The target is large ribosomal subunit protein bL21c from Rhodymeniophycidae.

Target sequence: MTYAVLDVSGTQIIVESGKFYDVNHLNANPGDIVHLNRVLFLKGDDNYLVGKPCINSVHVKAIILKHFNNNKVTVFKFKRKKNSRLKKGHRQKLTRIFIQDIIS

Starting nanobody, numbered sequentially along the chain: EVQLLESGGGEVQPGGSLRLSCAASGFDFGGFANSWYRQAPGKQREWVSTIDDDGSTKYAESVKGRFTISRDNAKNTLYLQMSSLRAEDTAVYYCATSPSYDDDYGDISRVQYWGQGTLVTVKP

The predicted pose of the binder on its target:
Amino acid sequence: MTYAVLDVSGTQIIVESGKFYDVNHLNANPGDIVHLNRVLFLKGDDNYLVGKPCINSVHVKAIILKHFNNNKVTVFKFKRKKNSRLKKGHRQKLTRIFIQDIIS
Amino acid sequence: EVQLLESGGGEVQPGGSLRLSCAASGFDFGGFANSWYRQAPGKQREWVSTIDDDGSTKYAESVKGRFTISRDNAKNTLYLQMSSLRAEDTAVYYCATSPSYDDDYGDISRVQYWGQGTLVTVKP
């Protein structure tokens, strides 16, 4: 089983070819093919590569599927004096990407 | 590798029913919009129906009420249940996978992966 650890839009994710993931917004259009070069770690069946901080010989080919906003679920605590529901407008801009190939 | 493989086509009488299947392999197709298109002899390929990544469905006016699109993400399979078939439904039916749609249903240029097609023939 092959997987890679990427640094994408400020976060680290573990990806496999043929899967999709939601990441922080990327400045690209749906249908675009992007090459993600910040590969920190690559795991094969019997071997692995570790980046310093990135592995120069590996990149990930991905397709932009869509952009959307995600509202976080707010957990209410009975110990608080104020209702946290007064907190407003927390939308995270997200981009769904499909990992087409991990190229080494 | 990515593959879409349609099945379930055949010959049927007017008013009959068929269920088409499209098995996806090599990728998790549930993050995409998944569609059926069809192409009759001598005509352009036309959009039939889409199920978006969130499960919402849309249909071409010509098939609304007669066809039902569905998807089983656990089996990575798209379906089209066709009923009340008519002679004008005769076509090669294609499974298609594309990035999610906003308002642009039927934009064939957005299709990322195509199947090979399955023939549906409605004989008078």

All structures here are modeled, and every statement about binding is a prediction drawn from those models, not a measurement.

What happens when the nanobody takes glutamine in place of Phe27, methionine in place of Gly31 and tryptophan in place of Pro99?

Predicted affinity is far lower, so the starting design remains the running best. Phe27 rested against the target's Gly18 and Phe98, and Pro99 against its Leu65. The variant cannot be placed reliably, so lost aromatic packing and crowding are only possible explanations.

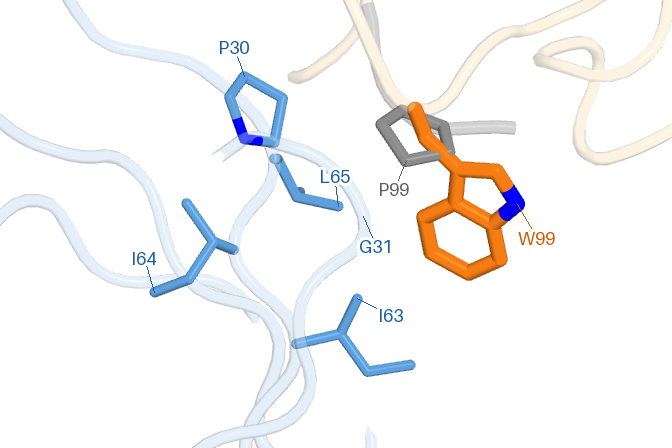
Tryptophan (orange) in place of Pro99 (gray), with target residues including Ile63 and Leu65 in blue. Throughout, dashed lines are the polar contacts of just the one model drawn; the description keeps to bonds found in a majority of the models.

How does the binder fare with proline in place of Asp28 and valine in place of Pro99?

The calculation strongly disfavors the pair, and it is dropped. Asp28 made a backbone hydrogen bond with the target's Gly18. Proline, which lacks an amide hydrogen, might disturb that arrangement, but no dependable model shows this.

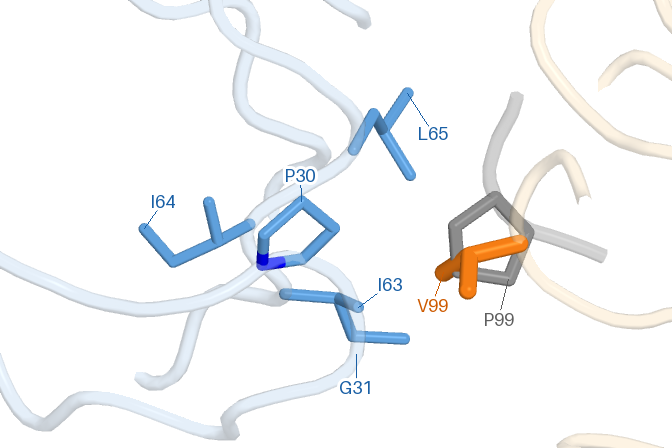
Valine in place of Pro99, near the target's Gly31 and Leu65.

What about valine in place of both Gly31 and Pro99, with leucine in place of Ile108?

This set is predicted to boost binding and becomes the running best. Where glycine only grazed the target's Phe20 and Leu65, Val31 packs against both. Val99 keeps the Leu65 contact and adds the target's Gly31, while Leu108 makes no lasting contact. The added nonpolar packing seems to outweigh the loss of Asp28's backbone bond and of Asp53's packing on target Lys66 and salt bridge to target Arg96.

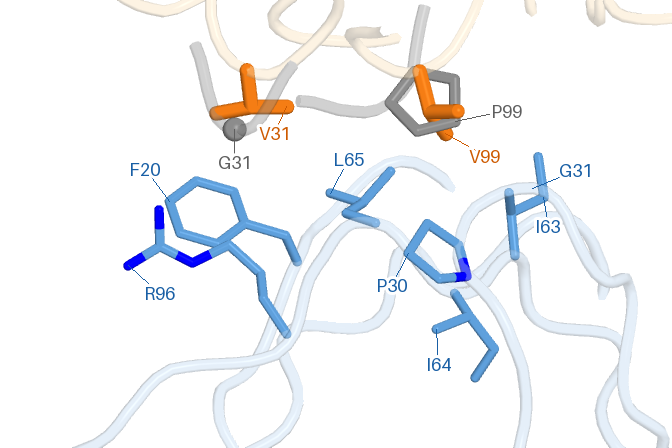
Valines in place of Pro99 and Gly31, with the target's Phe20, Gly31 and Leu65.

What follows from tryptophan in place of Val31, leucine in place of Val99, asparagine in place of Tyr101 and methionine in place of Gln112?

Predicted affinity falls steeply, and none is kept. Both valines sat against the target's Leu65, and Gln112 against its Ile63. Larger side chains may not fit around Leu65, though the variant's position is too uncertain to tell.

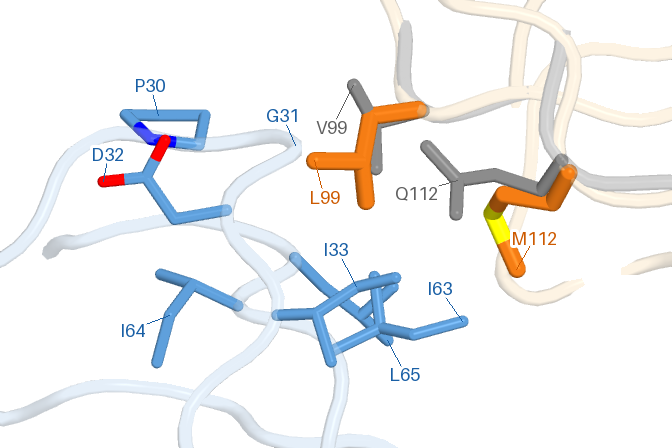
Leucine in place of Val99 and methionine in place of Gln112, overlaid on the earlier pose near the target's Ile63 and Leu65.

How does the calculation treat histidine in place of Phe27, glycine in place of Asp28 and tryptophan in place of Phe32?

It disfavors them heavily, leaving the running best unchanged. Both phenylalanines leaned on the target's Phe98, and Phe32 also on its Leu65. A more polar ring and a bulkier one may suit this greasy patch poorly, but their contacts are unresolved.

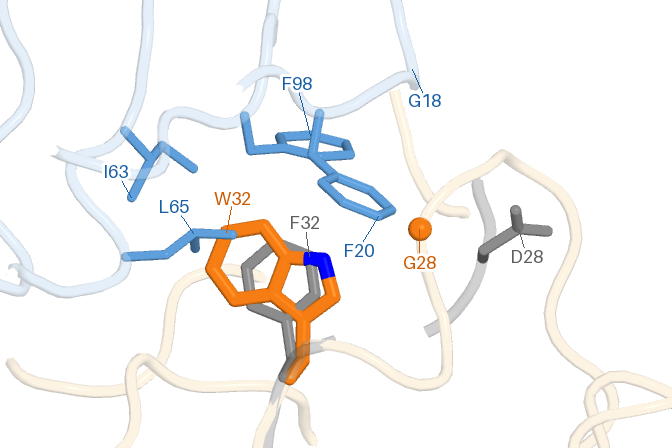
Tryptophan in place of Phe32 and glycine in place of Asp28, overlaid on the earlier pose beside the target's Gly18, Leu65 and Phe98.

What is the effect of tyrosine in place of both Gly30 and Arg110, proline in place of Val99 and leucine in place of Gln112?

These mutations are predicted to diminish binding greatly and are discarded. Gly30 and Arg110 had no stable contacts to lose, whereas Val99 and Gln112 both lay against the target. Disturbing those two is a plausible cause, without a trustworthy complex to confirm it.

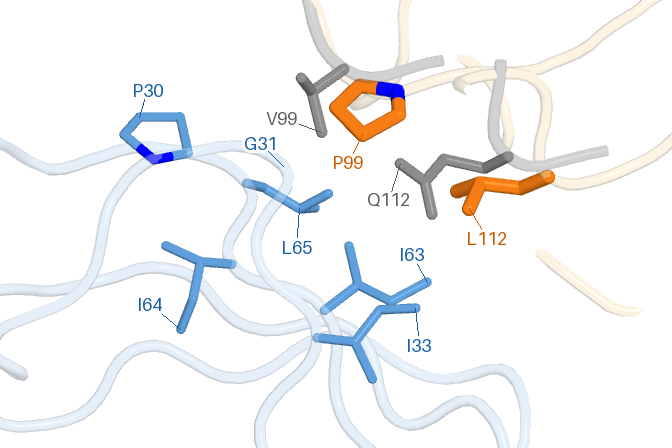
Proline in place of Val99 and leucine in place of Gln112, near the target's Ile63 and Leu65.

Do serine in place of Gly26 and glutamate in place of Asp53 change the prediction?

Yes: predicted affinity is much lower, and the running best stands. Gly26 brushed the target's Gly18, and Asp53 formed a salt bridge with its Lys66. Glutamate keeps the charge and no reliable pose emerges, so the contacts do not explain so large a drop.

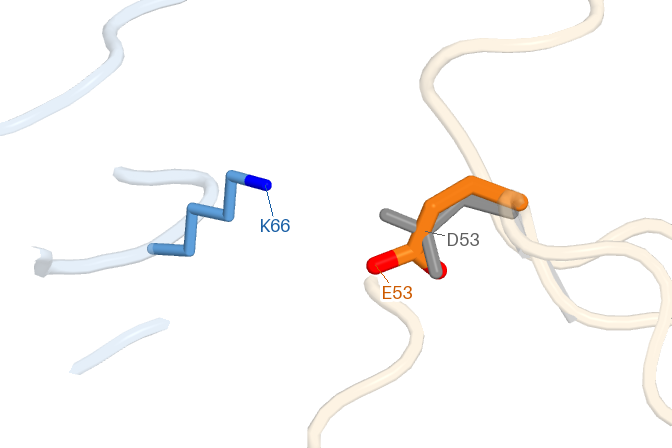
Glutamate in place of Asp53, with the target's Lys66.

What comes of leucine in place of Phe27, proline in place of Asp28 and tyrosine in place of both Gly30 and Asp102?

The calculation favors this combination, which becomes the running best. Leu27 keeps the contact with the target's Phe98. Pro28 packs against the target's Phe20 and Phe98, where aspartate only skimmed its Gly18, and Tyr30 newly reaches Phe20. Tyr102 has no steady partner. Fuller coverage of the two target rings probably helps, though no single mutation can be credited.

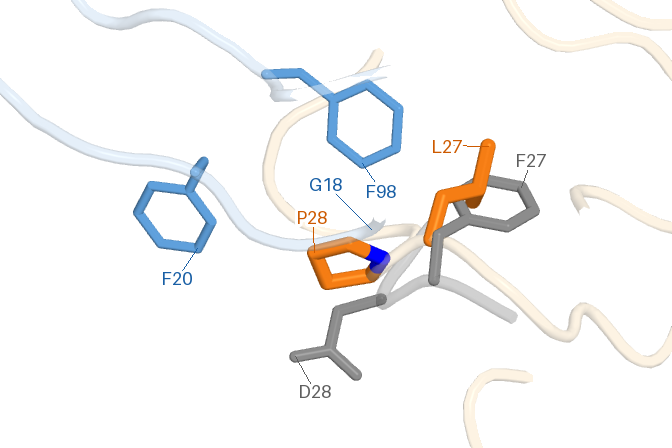
Proline in place of Asp28 and leucine in place of Phe27, with the target's Gly18, Phe20 and Phe98.

What happens with phenylalanine in place of both Leu27 and Gln112, proline in place of Val99 and aspartate in place of Ser100?

Binding is predicted to diminish sharply, so the set is left behind. Val99 had been touching the target's Pro30, Gly31 and Leu65, and Gln112 its Ile63. The new contacts are unknown, but replacing both residues also accompanied two earlier declines.

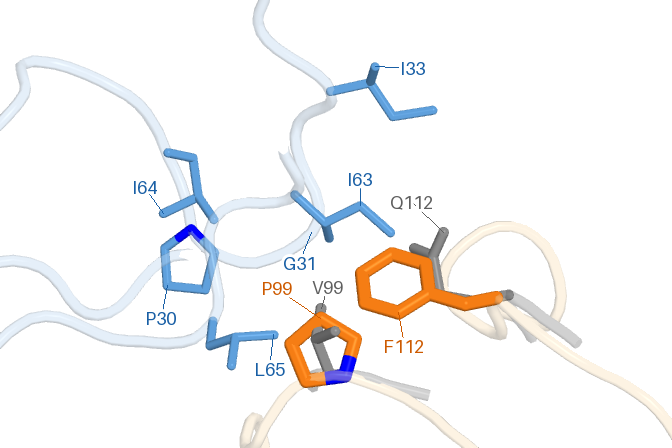
Proline in place of Val99 and phenylalanine in place of Gln112, near the target's Pro30, Ile63 and Leu65.

How do tyrosine in place of Val31 and methionine in place of Phe32 fare?

They are strongly disfavored by the calculation and are not retained. Val31 and Phe32 together covered the target's Phe20, Leu65 and Phe98. No convincing pose is found; perhaps this surface needs particular shapes as well as hydrophobicity.

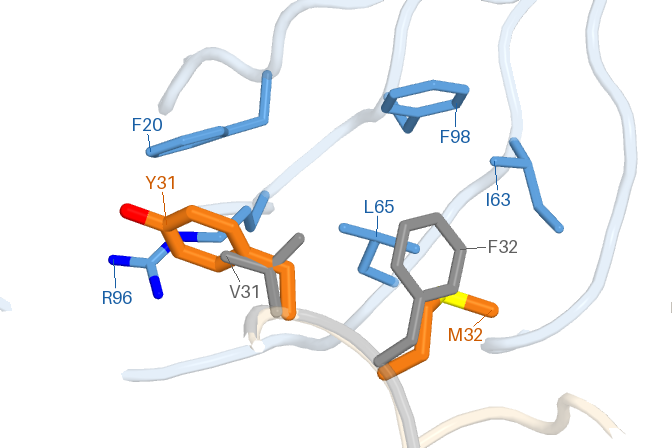
Tyrosine in place of Val31 and methionine in place of Phe32, with the target's Phe20, Leu65 and Phe98.

What about aspartate in place of Tyr30 and glycine in place of Val31?

Predicted affinity is far lower, and the running best holds. Tyr30 packed against the target's Phe20, and Val31 against its Phe20 and Leu65, but their replacements hardly reach those residues. Lost nonpolar contact is the likely cost.

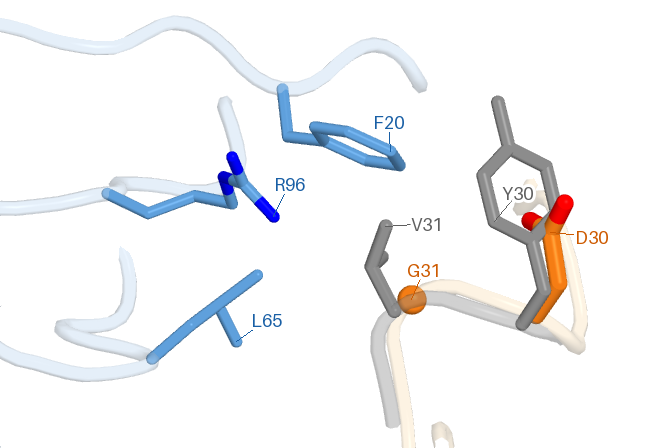
Glycine in place of Val31 and aspartate in place of Tyr30, beside the target's Phe20 and Leu65.

What does the calculation make of arginine in place of Ser98 and serine in place of Asp103?

It favors them, and both join the running best. Neither position steadily touches the target before or after. However, the binder's Tyr102 now rests on the target's Pro30 and hydrogen-bonds to its backbone, suggesting that the mutations act indirectly by reshaping the CDR3 loop.

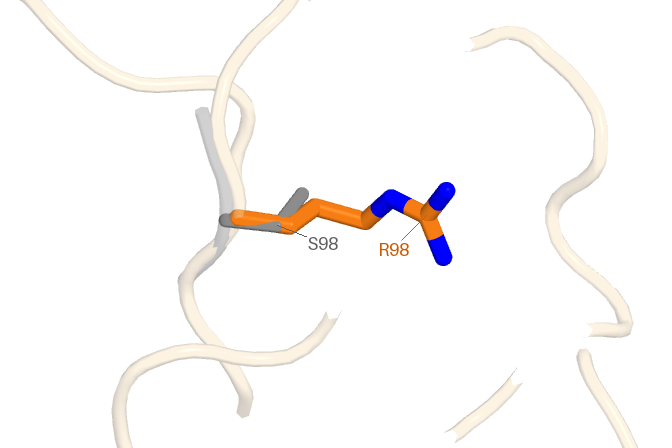
Arginine in place of Ser98, with no target residue near enough to draw.

What results from tyrosine in place of Leu27, alanine in place of Pro28, asparagine in place of Tyr30 and isoleucine in place of Tyr101?

A large drop in predicted affinity rules this variant out. The first three residues covered the target's Phe20 and Phe98, and Tyr101 met its Pro30. Smaller or more polar replacements may cover those rings less well, although the complex cannot be modeled with confidence.

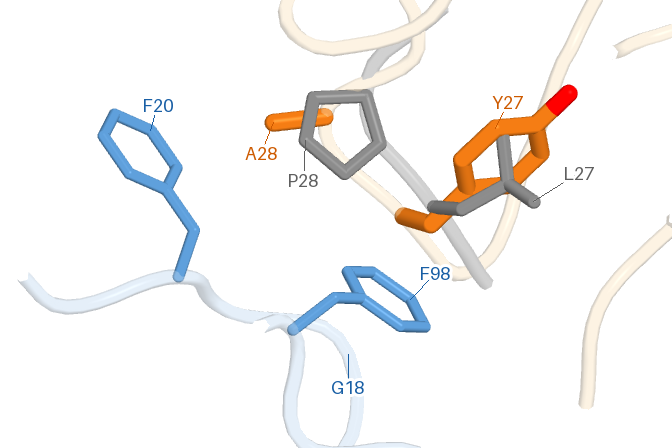
Alanine in place of Pro28 and tyrosine in place of Leu27, with the target's Phe20 and Phe98.

How does the design respond to lysine in place of Gly26, tyrosine in place of Asp53 and isoleucine in place of Tyr101?

The round is predicted to diminish binding substantially, and nothing carries forward. Gly26 and Asp53 made only glancing contacts, while Tyr101 lay on the target's Pro30. Aromatic rings pair well with proline, so losing one may matter, but the variant's placement is unclear.

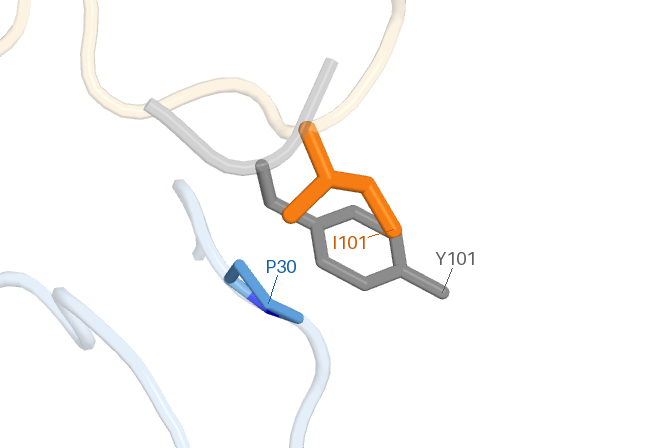
Isoleucine in place of Tyr101, overlaid on the earlier pose by the target's Pro30.

What if isoleucine in place of Tyr101 comes with glutamine in place of Tyr113?

The calculation strongly disfavors the pair, so both tyrosines stay. Tyr113 packed against the target's Ile63 and hydrogen-bonded to its Gln100. Glutamine can form hydrogen bonds but lacks the ring's broad face. With no credible pose, that loss cannot be separated from the loss of Tyr101.

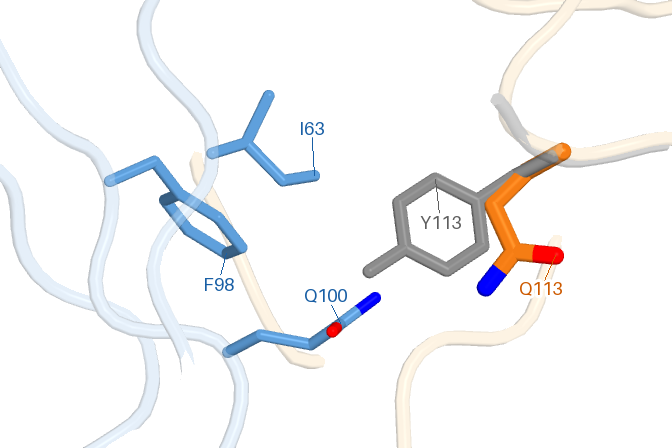
Glutamine in place of Tyr113, overlaid on the earlier pose near the target's Ile63, Phe98 and Gln100.

What is predicted for phenylalanine in place of Leu27, glycine in place of Val31 and serine in place of Tyr102?

Predicted affinity is much lower, and the mutations are set aside. They remove the valine that met the target's Phe20 and Leu65 and the ring that met its Pro30. Both loops plausibly lose grip, though the new arrangement is uncertain.

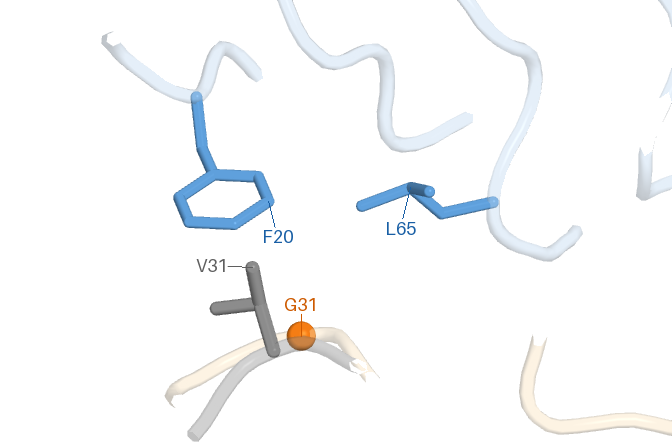
Glycine in place of Val31, with the target's Phe20 and Leu65.

The best design overall comes from the twelfth round. It carries Leu27, Pro28, Tyr30, Val31, Arg98, Val99, Tyr102, Ser103 and Leu108. Its predicted affinity is far higher than the starting design's, and its interface is modeled with moderate confidence.

Final sequence: EVQLLESGGGEVQPGGSLRLSCAASGLPFYVFANSWYRQAPGKQREWVSTIDDDGSTKYAESVKGRFTISRDNAKNTLYLQMSSLRAEDTAVYYCATRVSYYSDYGDLSRVQYWGQGTLVTVKP

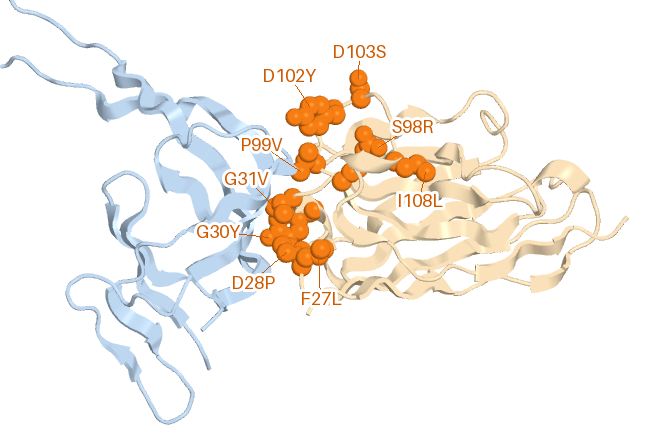
The whole final complex, with the target pale blue, the binder pale orange and side chains that differ from the start as orange spheres.

Against this target, the predictions favor nonpolar coverage of its strand residues Phe20, Leu65 and Phe98. The binder's CDR1 supplies this through aliphatic Leu27, compact Pro28 and Val31, and aromatic Tyr30 and Phe32.

In CDR3, they favor a small branched Val99 beside the target's Leu65, and aromatic Tyr101 and Tyr102 on its Pro30. The binder's Gln112 and Tyr113 combine packing on target Ile63 with hydrogen bonds, to the target's Gly31 backbone and Gln100 respectively. Arg98 and Ser103 are favored as a pair despite lacking steady contacts.

The predictions argue against glycine or large side chains at binder position 31, proline or residues bulkier than valine at 99, small polar residues at 30, and replacing Phe32, Gln112 or the contacting CDR3 tyrosines. Because every round combines mutations, these preferences for individual positions remain inferences.